# Minibinder design review: ScpB

The target is the SMC-Scp complex subunit ScpB from the Parcubacteria group.

Target sequence: MNLESKIESMLFFKNEPVSIIELGKLLGEKIDVVRIALTNLQDFYKNRGIVIVSDGEYVNFGTHPNVSSLIENLQKEEFSRELGRAGLETLAIVLYKGPVSRREIDHIRGVNSSFILRTLLIRGLVERSDPVAAGQEVRDRSYNYKPTLKLLEYLGITHREDLPQYQDAFKKIEEFVAISPTEQNE

Starting binder: MFSKLSKKQEFALLYKVFQDAYNNDDDFDDFNDGDSEDFRRARRQLLRPLAEPLLKAMREALAQ

Predicted structure:
């Protein structure tokens, strides 16, 4: 198997930018030889939907610029299947009312939110709030959820109170929770 | 597998997904056992306007 094929396989397997110096080390080749092989690979891929992208220090596979819109649409469809309105509603509840339990989220949404909460956890948008640093309250079956620092950074805020209509949204959630259909106020 | 979104690109895509979902009624979780029609109505009246300020906050973050 020639050097170009080995590099191609490593880029495919790594699925992330790889330093050209690291490629030389892993393959036991001089940097000049690796750069020539990369040029040959770039020429091989020049008219294809997959291309070699480099900044001179790192190299990766990428998609051809002419298909950027297609790739973005495919990625959008994946996010839509995972999150959708359920994600939007759940994230809003956690952001405006958190820390909030899964039971409260289920009550507010009227559906089981276990799947969407797992998705938001995996995406790093929400996190479980330990109900207590001490261990005594952990027998509680309700997990609390709060926004992550990542989410606040995305929103460009340092405190949840900076959100539009924060006080009104918080009050509306509190008022709705008070209308429990099973509590049925006397 | 090939191109990966930057954090900023990921956030922008997330906003587009949420905005589309907010504008589209096809993606509902509105099947509820035992809830009264009045309670389901109150829930809908809470959830839709709750999402609007979040979408506004996301839009403003992306516009800067």
């Amino acid at each position: 198997m020639n050097l170009e094929s080995k590099i191609e396989s490593m880029l495919f397997f790594k699925n992330e930018p790889v330093s050209i110096i690291e490629l030389g080390k892993l393959l036991g080749e001089k940097i000049d030889v690796v750069r020539i092989a990369l040029t040959n690979l770039q020429d091989f891929y020049k008219n294809r939907g997959i291309v070699i992208v480099s900044d001179g220090e790192y190299v990766n596979f990428g998609t051809h610029p002419n298909v950027s819109s297609l790739i973005e649409n495919l990625q959008k469809e994946e996010f839509s299947r995972e999150l959708g309105r359920a994600g939007l509603e759940t994230l809003a509840i956690v952001l405006y009312k958190g820390p909030v339990s899964r039971r409260e989220i289920d009550h507010i949404r009227g559906v089981n939110s276990s799947f969407i909460l797992r998705t938001l956890l995996i995406r790093g948008l929400v996190e479980r709030s330990d109900p207590v640093a001490a261990g005594q309250e952990v027998r509680d079956r309700s997990y609390n959820y709060k926004p992550t620092l990542k989410l606040l950074e995305y929103l460009g805020i340092t405190h949840r109170e900076d959100l539009p209509q924060y006080q009104d949204a918080f009050k509306k959630i509190e008022e709705f929770v008070a209308i429990s259909p099973t509590e049925q106020n006397e | 597998m090939f191109s990966k979104l930057s954090k900023k690109q990921e956030f922008a895509l997330l906003y587009k997904v949420f905005q589309d979902a907010y504008n589209n009624d096809d993606d509902f979780d509105d099947f509820n056992d035992g809830d009264s029609e009045d309670f389901r109505r109150a829930r809908r009246q809470l959830l839709r306007p709750l999402a609007e300020p979040l979408l506004k906050a996301m839009r403003e973050a992306l516009a800067q």

All structures and binding changes described here are computed predictions, not measurements.

## Trial 1: F11Y, L47A, A57V

The predicted outcome of F11Y, L47A and A57V is a large loss of binding relative to the starting design, which remains the baseline. In the binder's first helix, Y11 keeps target Y154 but loses L155. In the second, A47 still touches target E89, and V57 adds target L155. The pose shifts, taking binder F39 off target H107 and F176 and bringing binder R43 near target R85. That like-charge pairing may contribute, but no substitution can be blamed individually.

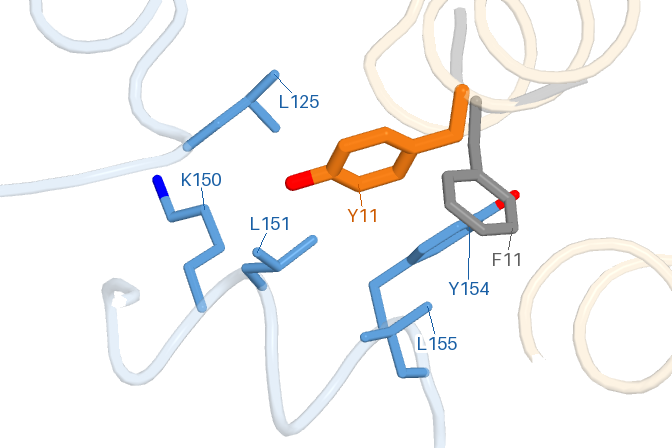
F11Y near target Y154 and L155, with the old side chain gray, the new one orange and target residues blue. In every panel, a dashed line is a polar contact in that particular model; only those that persist from model to model count as bonds in the text.

## Trial 2: L50I

With L50I, the baseline is predicted to be matched as a binder, and it stays in place. In the second helix, isoleucine keeps target A92, A169 and I173 while giving up I93 and Y96. This largely hydrophobic patch appears to accept either shape of aliphatic side chain.

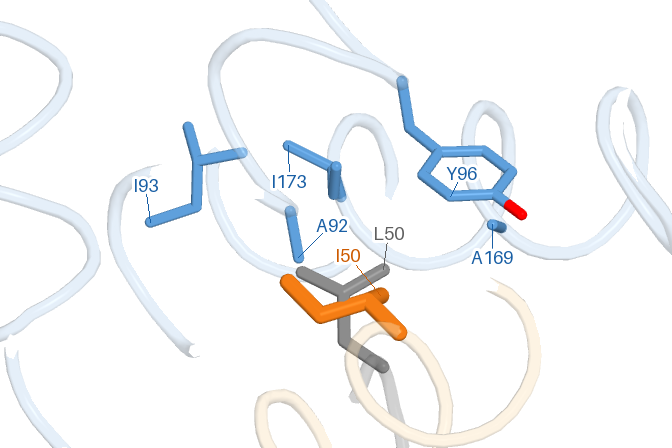
L50I among target A92, I93, Y96, A169 and I173.

## Trial 3: K7R, R43K, A57E

Prediction places K7R, R43K and A57E below the baseline, so they are dropped. R7, in the first helix, adds a salt bridge to target E153, and E57 adds target L163. In the second helix, R43 hydrogen-bonds to the backbone of target H107 and I108 and lies against I108, R109, G110 and F176. K43 has only a backbone bond to target R109. Losing arginine's broad, multi-donor head plausibly outweighs the additions.

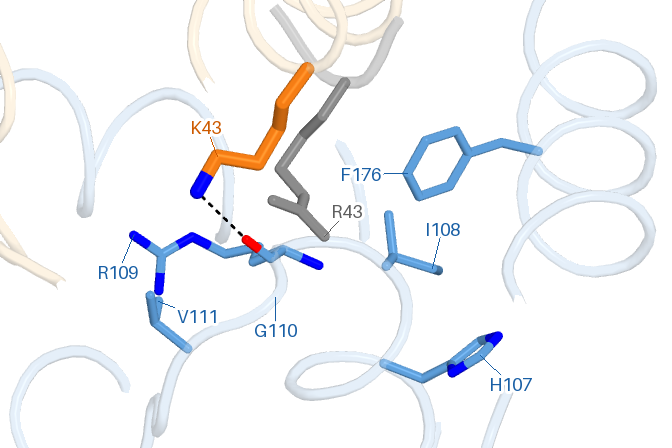
R43K beside target H107 to G110 and F176.

## Trial 4: F18Y, A42G, L46I

F18Y, A42G and L46I, when placed in the baseline, shift predicted binding sharply for the worse and are not kept. In the first helix, Y18 hydrogen-bonds to the backbone of target G87 and adds L83 and G84, but loses the hydrophobic L91. In the second, G42 leaves target F176, and I46 keeps F176 but loses K172 and I173. Thinner packing and a helix-weakening glycine are both possible causes.

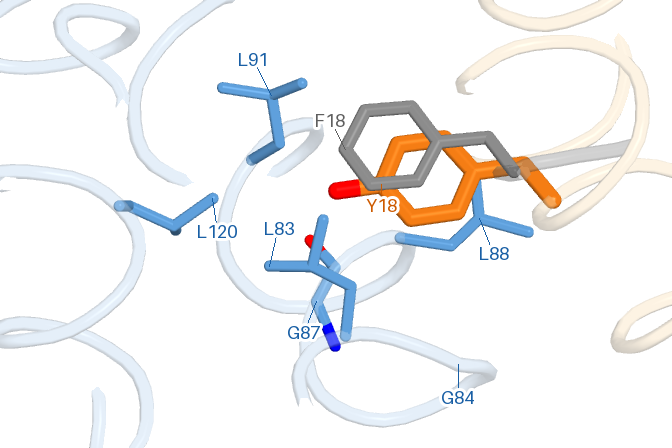
F18Y near target L83, G84, G87, L88 and L91.

## Trial 5: L5F, L46E, L55I

The predicted binding outcome for L5F, L46E and L55I is a wash, leaving the baseline unchanged. F5, in the N-terminal loop, extends from target Q75 to I71 and E72, while I55 stays on target L88. E46 retains only target F176. Elsewhere, binder K7 and E10 form salt bridges with target E153 and K150. Gains may offset losses here, so position 46 need not be strictly hydrophobic.

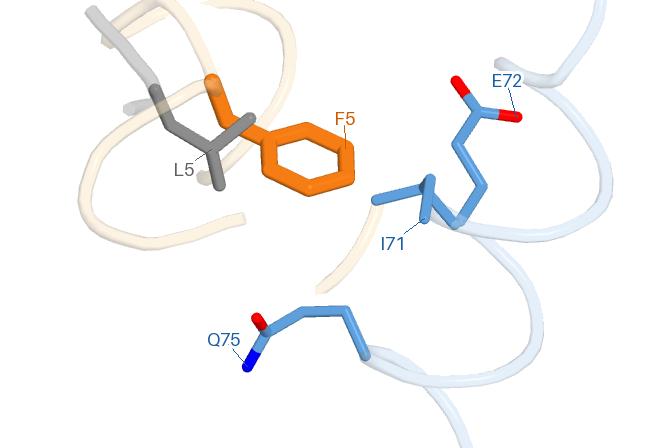
L5F beside target I71, E72 and Q75.

## Trial 6: D29G

The D29G variant's predicted affinity is higher than the baseline's, and it becomes the new baseline. In the loop between the helices, D29 forms a salt bridge with target R109. G29 instead makes a backbone hydrogen bond to target E89, and neighboring binder F28 settles against target L88 and E89. Glycine's flexibility and lack of charge probably let the loop approach the acidic E89, in an arrangement worth more than the salt bridge.

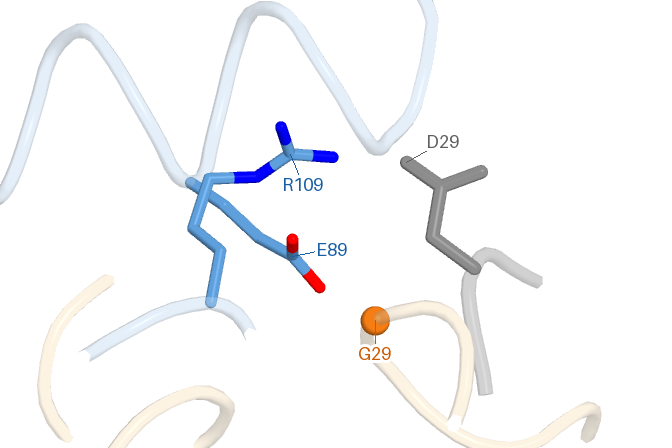
D29G near target E89 and R109, with the old binder laid onto the new pose.

## Trial 7: F2Y, A42E, R43H

The computed outcome of F2Y, A42E and R43H is a loss of binding, and the baseline stands. Y2 gains a backbone bond to target T63, but E42 loses target F176. H43 still touches target R109 and G110, yet seems too short to reach F176 or the backbone of H107 and I108. The pose also shifts, and binder D27 and F28 lose target R85.

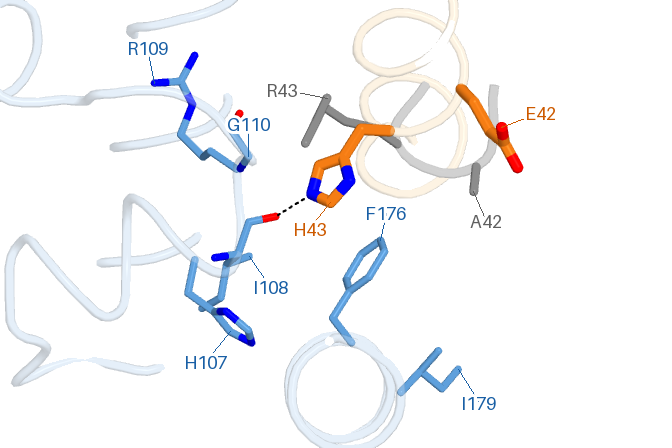
R43H and A42E near target H107 to G110 and F176.

## Trial 8: F2T, F39Y, R43L

Against F2T, F39Y and R43L, the baseline is predicted to remain by far the better binder. Position 2 has no stable contact before or after. In the second helix, Y39 gives up target F176 and S180 and only grazes G110. L43, whose side chain cannot donate hydrogen bonds, keeps just target R109. Binder A42 also leaves F176, so the loss likely reflects this whole cluster loosening.

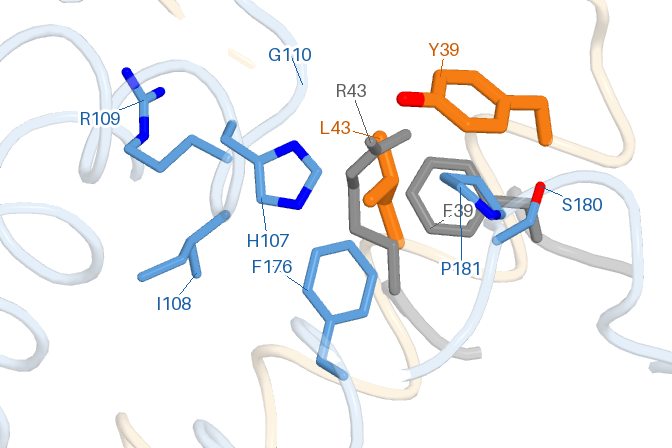
R43L and F39Y near target H107 to G110, F176 and S180.

## Trial 9: F18V, A21L, L46H

Modelling places F18V, A21L and L46H far below the baseline, and they are discarded. The variant has no reliable pose, so only the old contacts offer clues. Valine may underfill the space F18 occupies against target G87, L88 and L91. Leucine may crowd target G84 and R85, where A21 sits. Histidine replaces a leucine lying against target K172, I173 and F176.

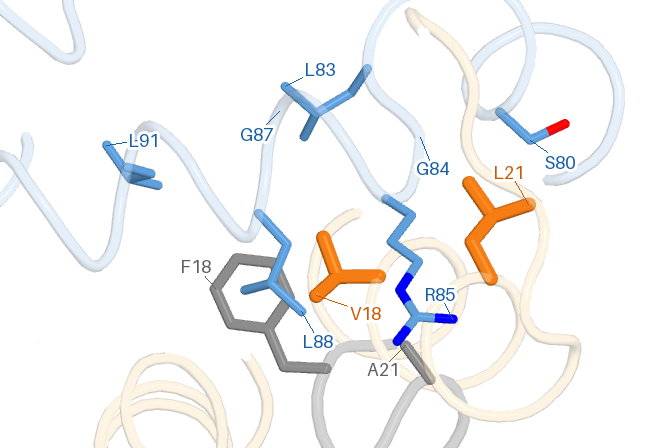
F18V and A21L with target G84, R85, G87, L88 and L91.

## Trial 10: A42L, L47M, A51S

A42L, L47M and A51S shift the baseline's predicted binding unfavorably and are not adopted. All lie in the second helix. L42 keeps target F176, S51 keeps target L88, and M47 packs against target E89 and I93, which L47 only brushes. These contacts do not explain the loss. A possible cause is in the loop, where binder D27 and F28 lose target R85 and F28 also leaves L88.

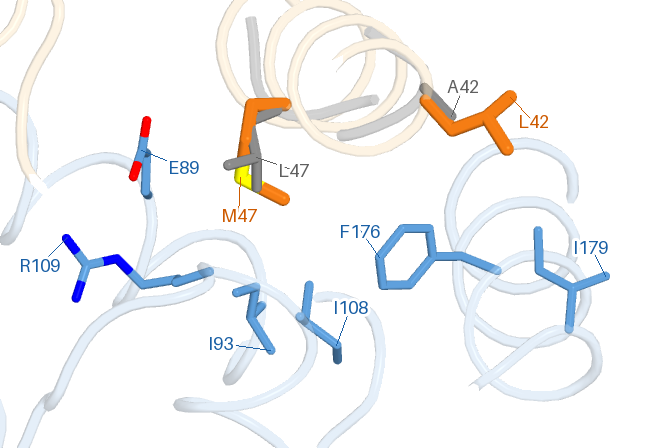
L47M and A42L near target E89, I93 and F176.

## Trial 11: L50I

The predicted binding outcome for L50I, now compared with the D29G baseline, is a wash, and it is not kept. Isoleucine again holds target A92, A169 and I173 while releasing I93 and Y96. Binder F28 also slips off target L88, which suggests that this contact alone is not decisive.

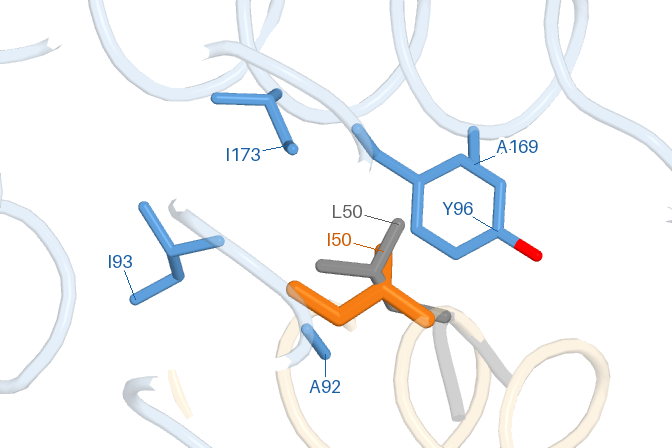
L50I with target A92, I93, Y96, A169 and I173.

## Trial 12: D38G, L50I, P53A

The variant with D38G, L50I and P53A has a higher predicted affinity and becomes the baseline. Position 38 makes no lasting contact either way, and I50 loses only target Y96. A53 gives up target P164 and Q165 but keeps Y96 and adds a backbone hydrogen bond to it. Removing a mid-helix proline may let the second helix seat better. Since L50I alone is neutral, P53A is a plausible contributor, although D38G or the combination could be responsible.

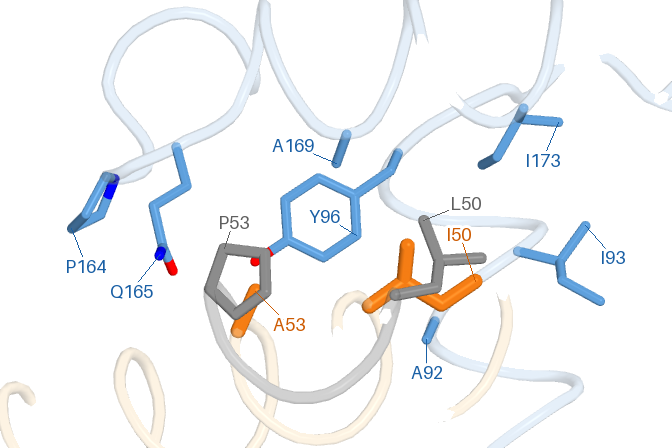
L50I and P53A near target A92, I93, Y96, P164 and I173.

## Trial 13: V17Y, M58S, A61Y

The expected outcome of V17Y, M58S and A61Y is a large loss of binding, so the baseline holds. No dependable pose emerges. V17 sits in the first helix against target K76, F79 and S80, while A61, near the C-terminus, rests on target L155. Tyrosine may be too bulky at either site. M58 only skims target L155, and the effect of shortening it cannot be separated out.

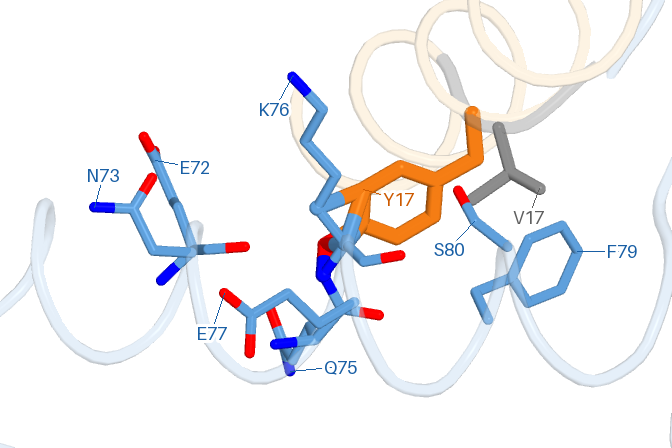
V17Y with target K76, F79 and S80.

## Trial 14: K7R, P49D, A51V

With K7R, P49D and A51V, the baseline is predicted to be outperformed, and all three are carried forward. R7 keeps target Y154 and adds a salt bridge to E153. D49 replaces another second-helix proline and turns a marginal contact with target K172 into a salt bridge. V51 extends from target L88 to E89. Complementary charges and a more regular helix could both help, though K7R's presence in trial 3 shows that it does not guarantee a gain.

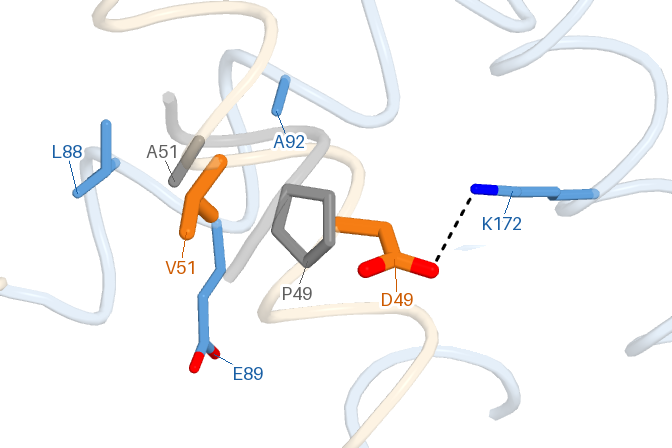
A51V and P49D near target L88, E89 and K172.

## Trial 15: K4Q, S36W, A57M

Prediction puts K4Q, S36W and A57M below the baseline, which is retained. Position 4 stays out of steady contact. In the loop, W36 keeps serine's bonds to the target backbone and spreads along the target's tail from P181 to N185. M57 packs against target L155 and L163, but binder A53 and L54 lose their backbone bonds to target Y96. The larger residue may lift the helix away, while contacts with a probably flexible tail add little.

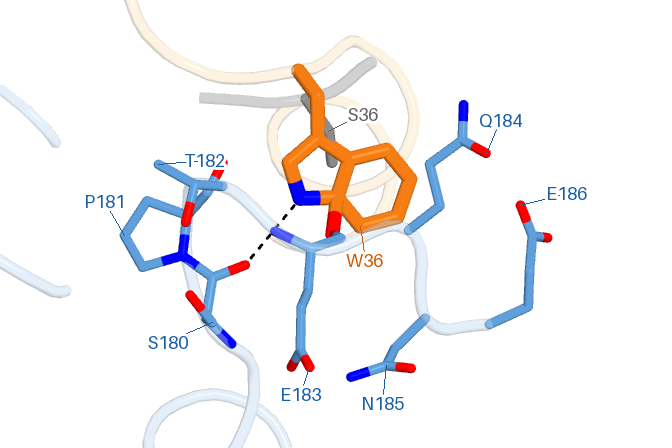
S36W along target S180 to E186.

## Trial 16: F2P, D26P, V51A

F2P, D26P and V51A leave predicted binding about where it is, and the baseline is unchanged. Position 2 moves from target V53 to F61, and P26, like D26, only brushes target R85. A51 keeps target L88 but loses E89. Elsewhere, binder Y22 gains target L88 and binder D25 gains target R85. Either valine at 51 matters little or these contacts compensate.

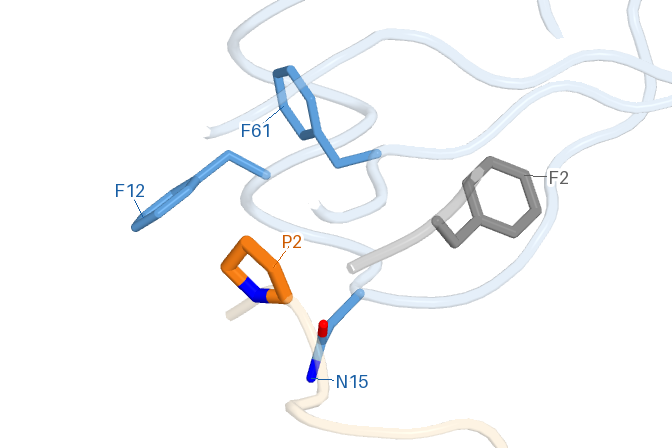
F2P near target F12 and F61, with the old binder laid onto the new pose.

## The best design and what ScpB favors

The best design comes from trial 14 and carries K7R, D29G, D38G, P49D, L50I, A51V and P53A. Its interface is confidently modelled, and its predicted binding is far better than the starting design's.

Final binder: MFSKLSRKQEFALLYKVFQDAYNNDDDFGDFNDGDSEGFRRARRQLLRDIVEALLKAMREALAQ

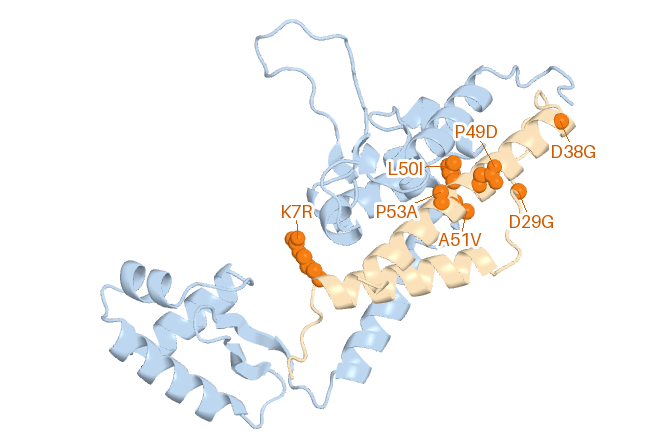
The final complex, with the target pale blue, the binder pale orange and side chains that differ from the start as orange spheres.

The predictions favor two helices with closely fitted hydrophobic faces. In the first, binder F11 meets target Y154, binder L13, L14 and V17 gather around target F79, and binder F18 covers target L88 and L91. In the second, binder I50 and L54 lie against the target surface spanning L88, A92 and I173, with leucine or isoleucine serving at 50. Binder F39, A42 and L46 surround target F176.

Among polar residues, the predictions favor binder R43 against the backbone of target H107 and I108, since every variant replacing it fares worse. They also support binder R7 opposite target E153 and binder D49 opposite target K172. Glycine at binder position 29 is the only improvement isolated on its own, while replacing binder P49 and P53 accompanies gains.

The predictions argue against enlarging binder V17, A21, A57 or A61, and against replacing binder F11, F18, F39 or A42. These cautions come from combined substitutions, so each is provisional. Added contacts appear to be a poor trade when they disturb the packing around target F176 or the backbone bonds to target H107, I108 and Y96.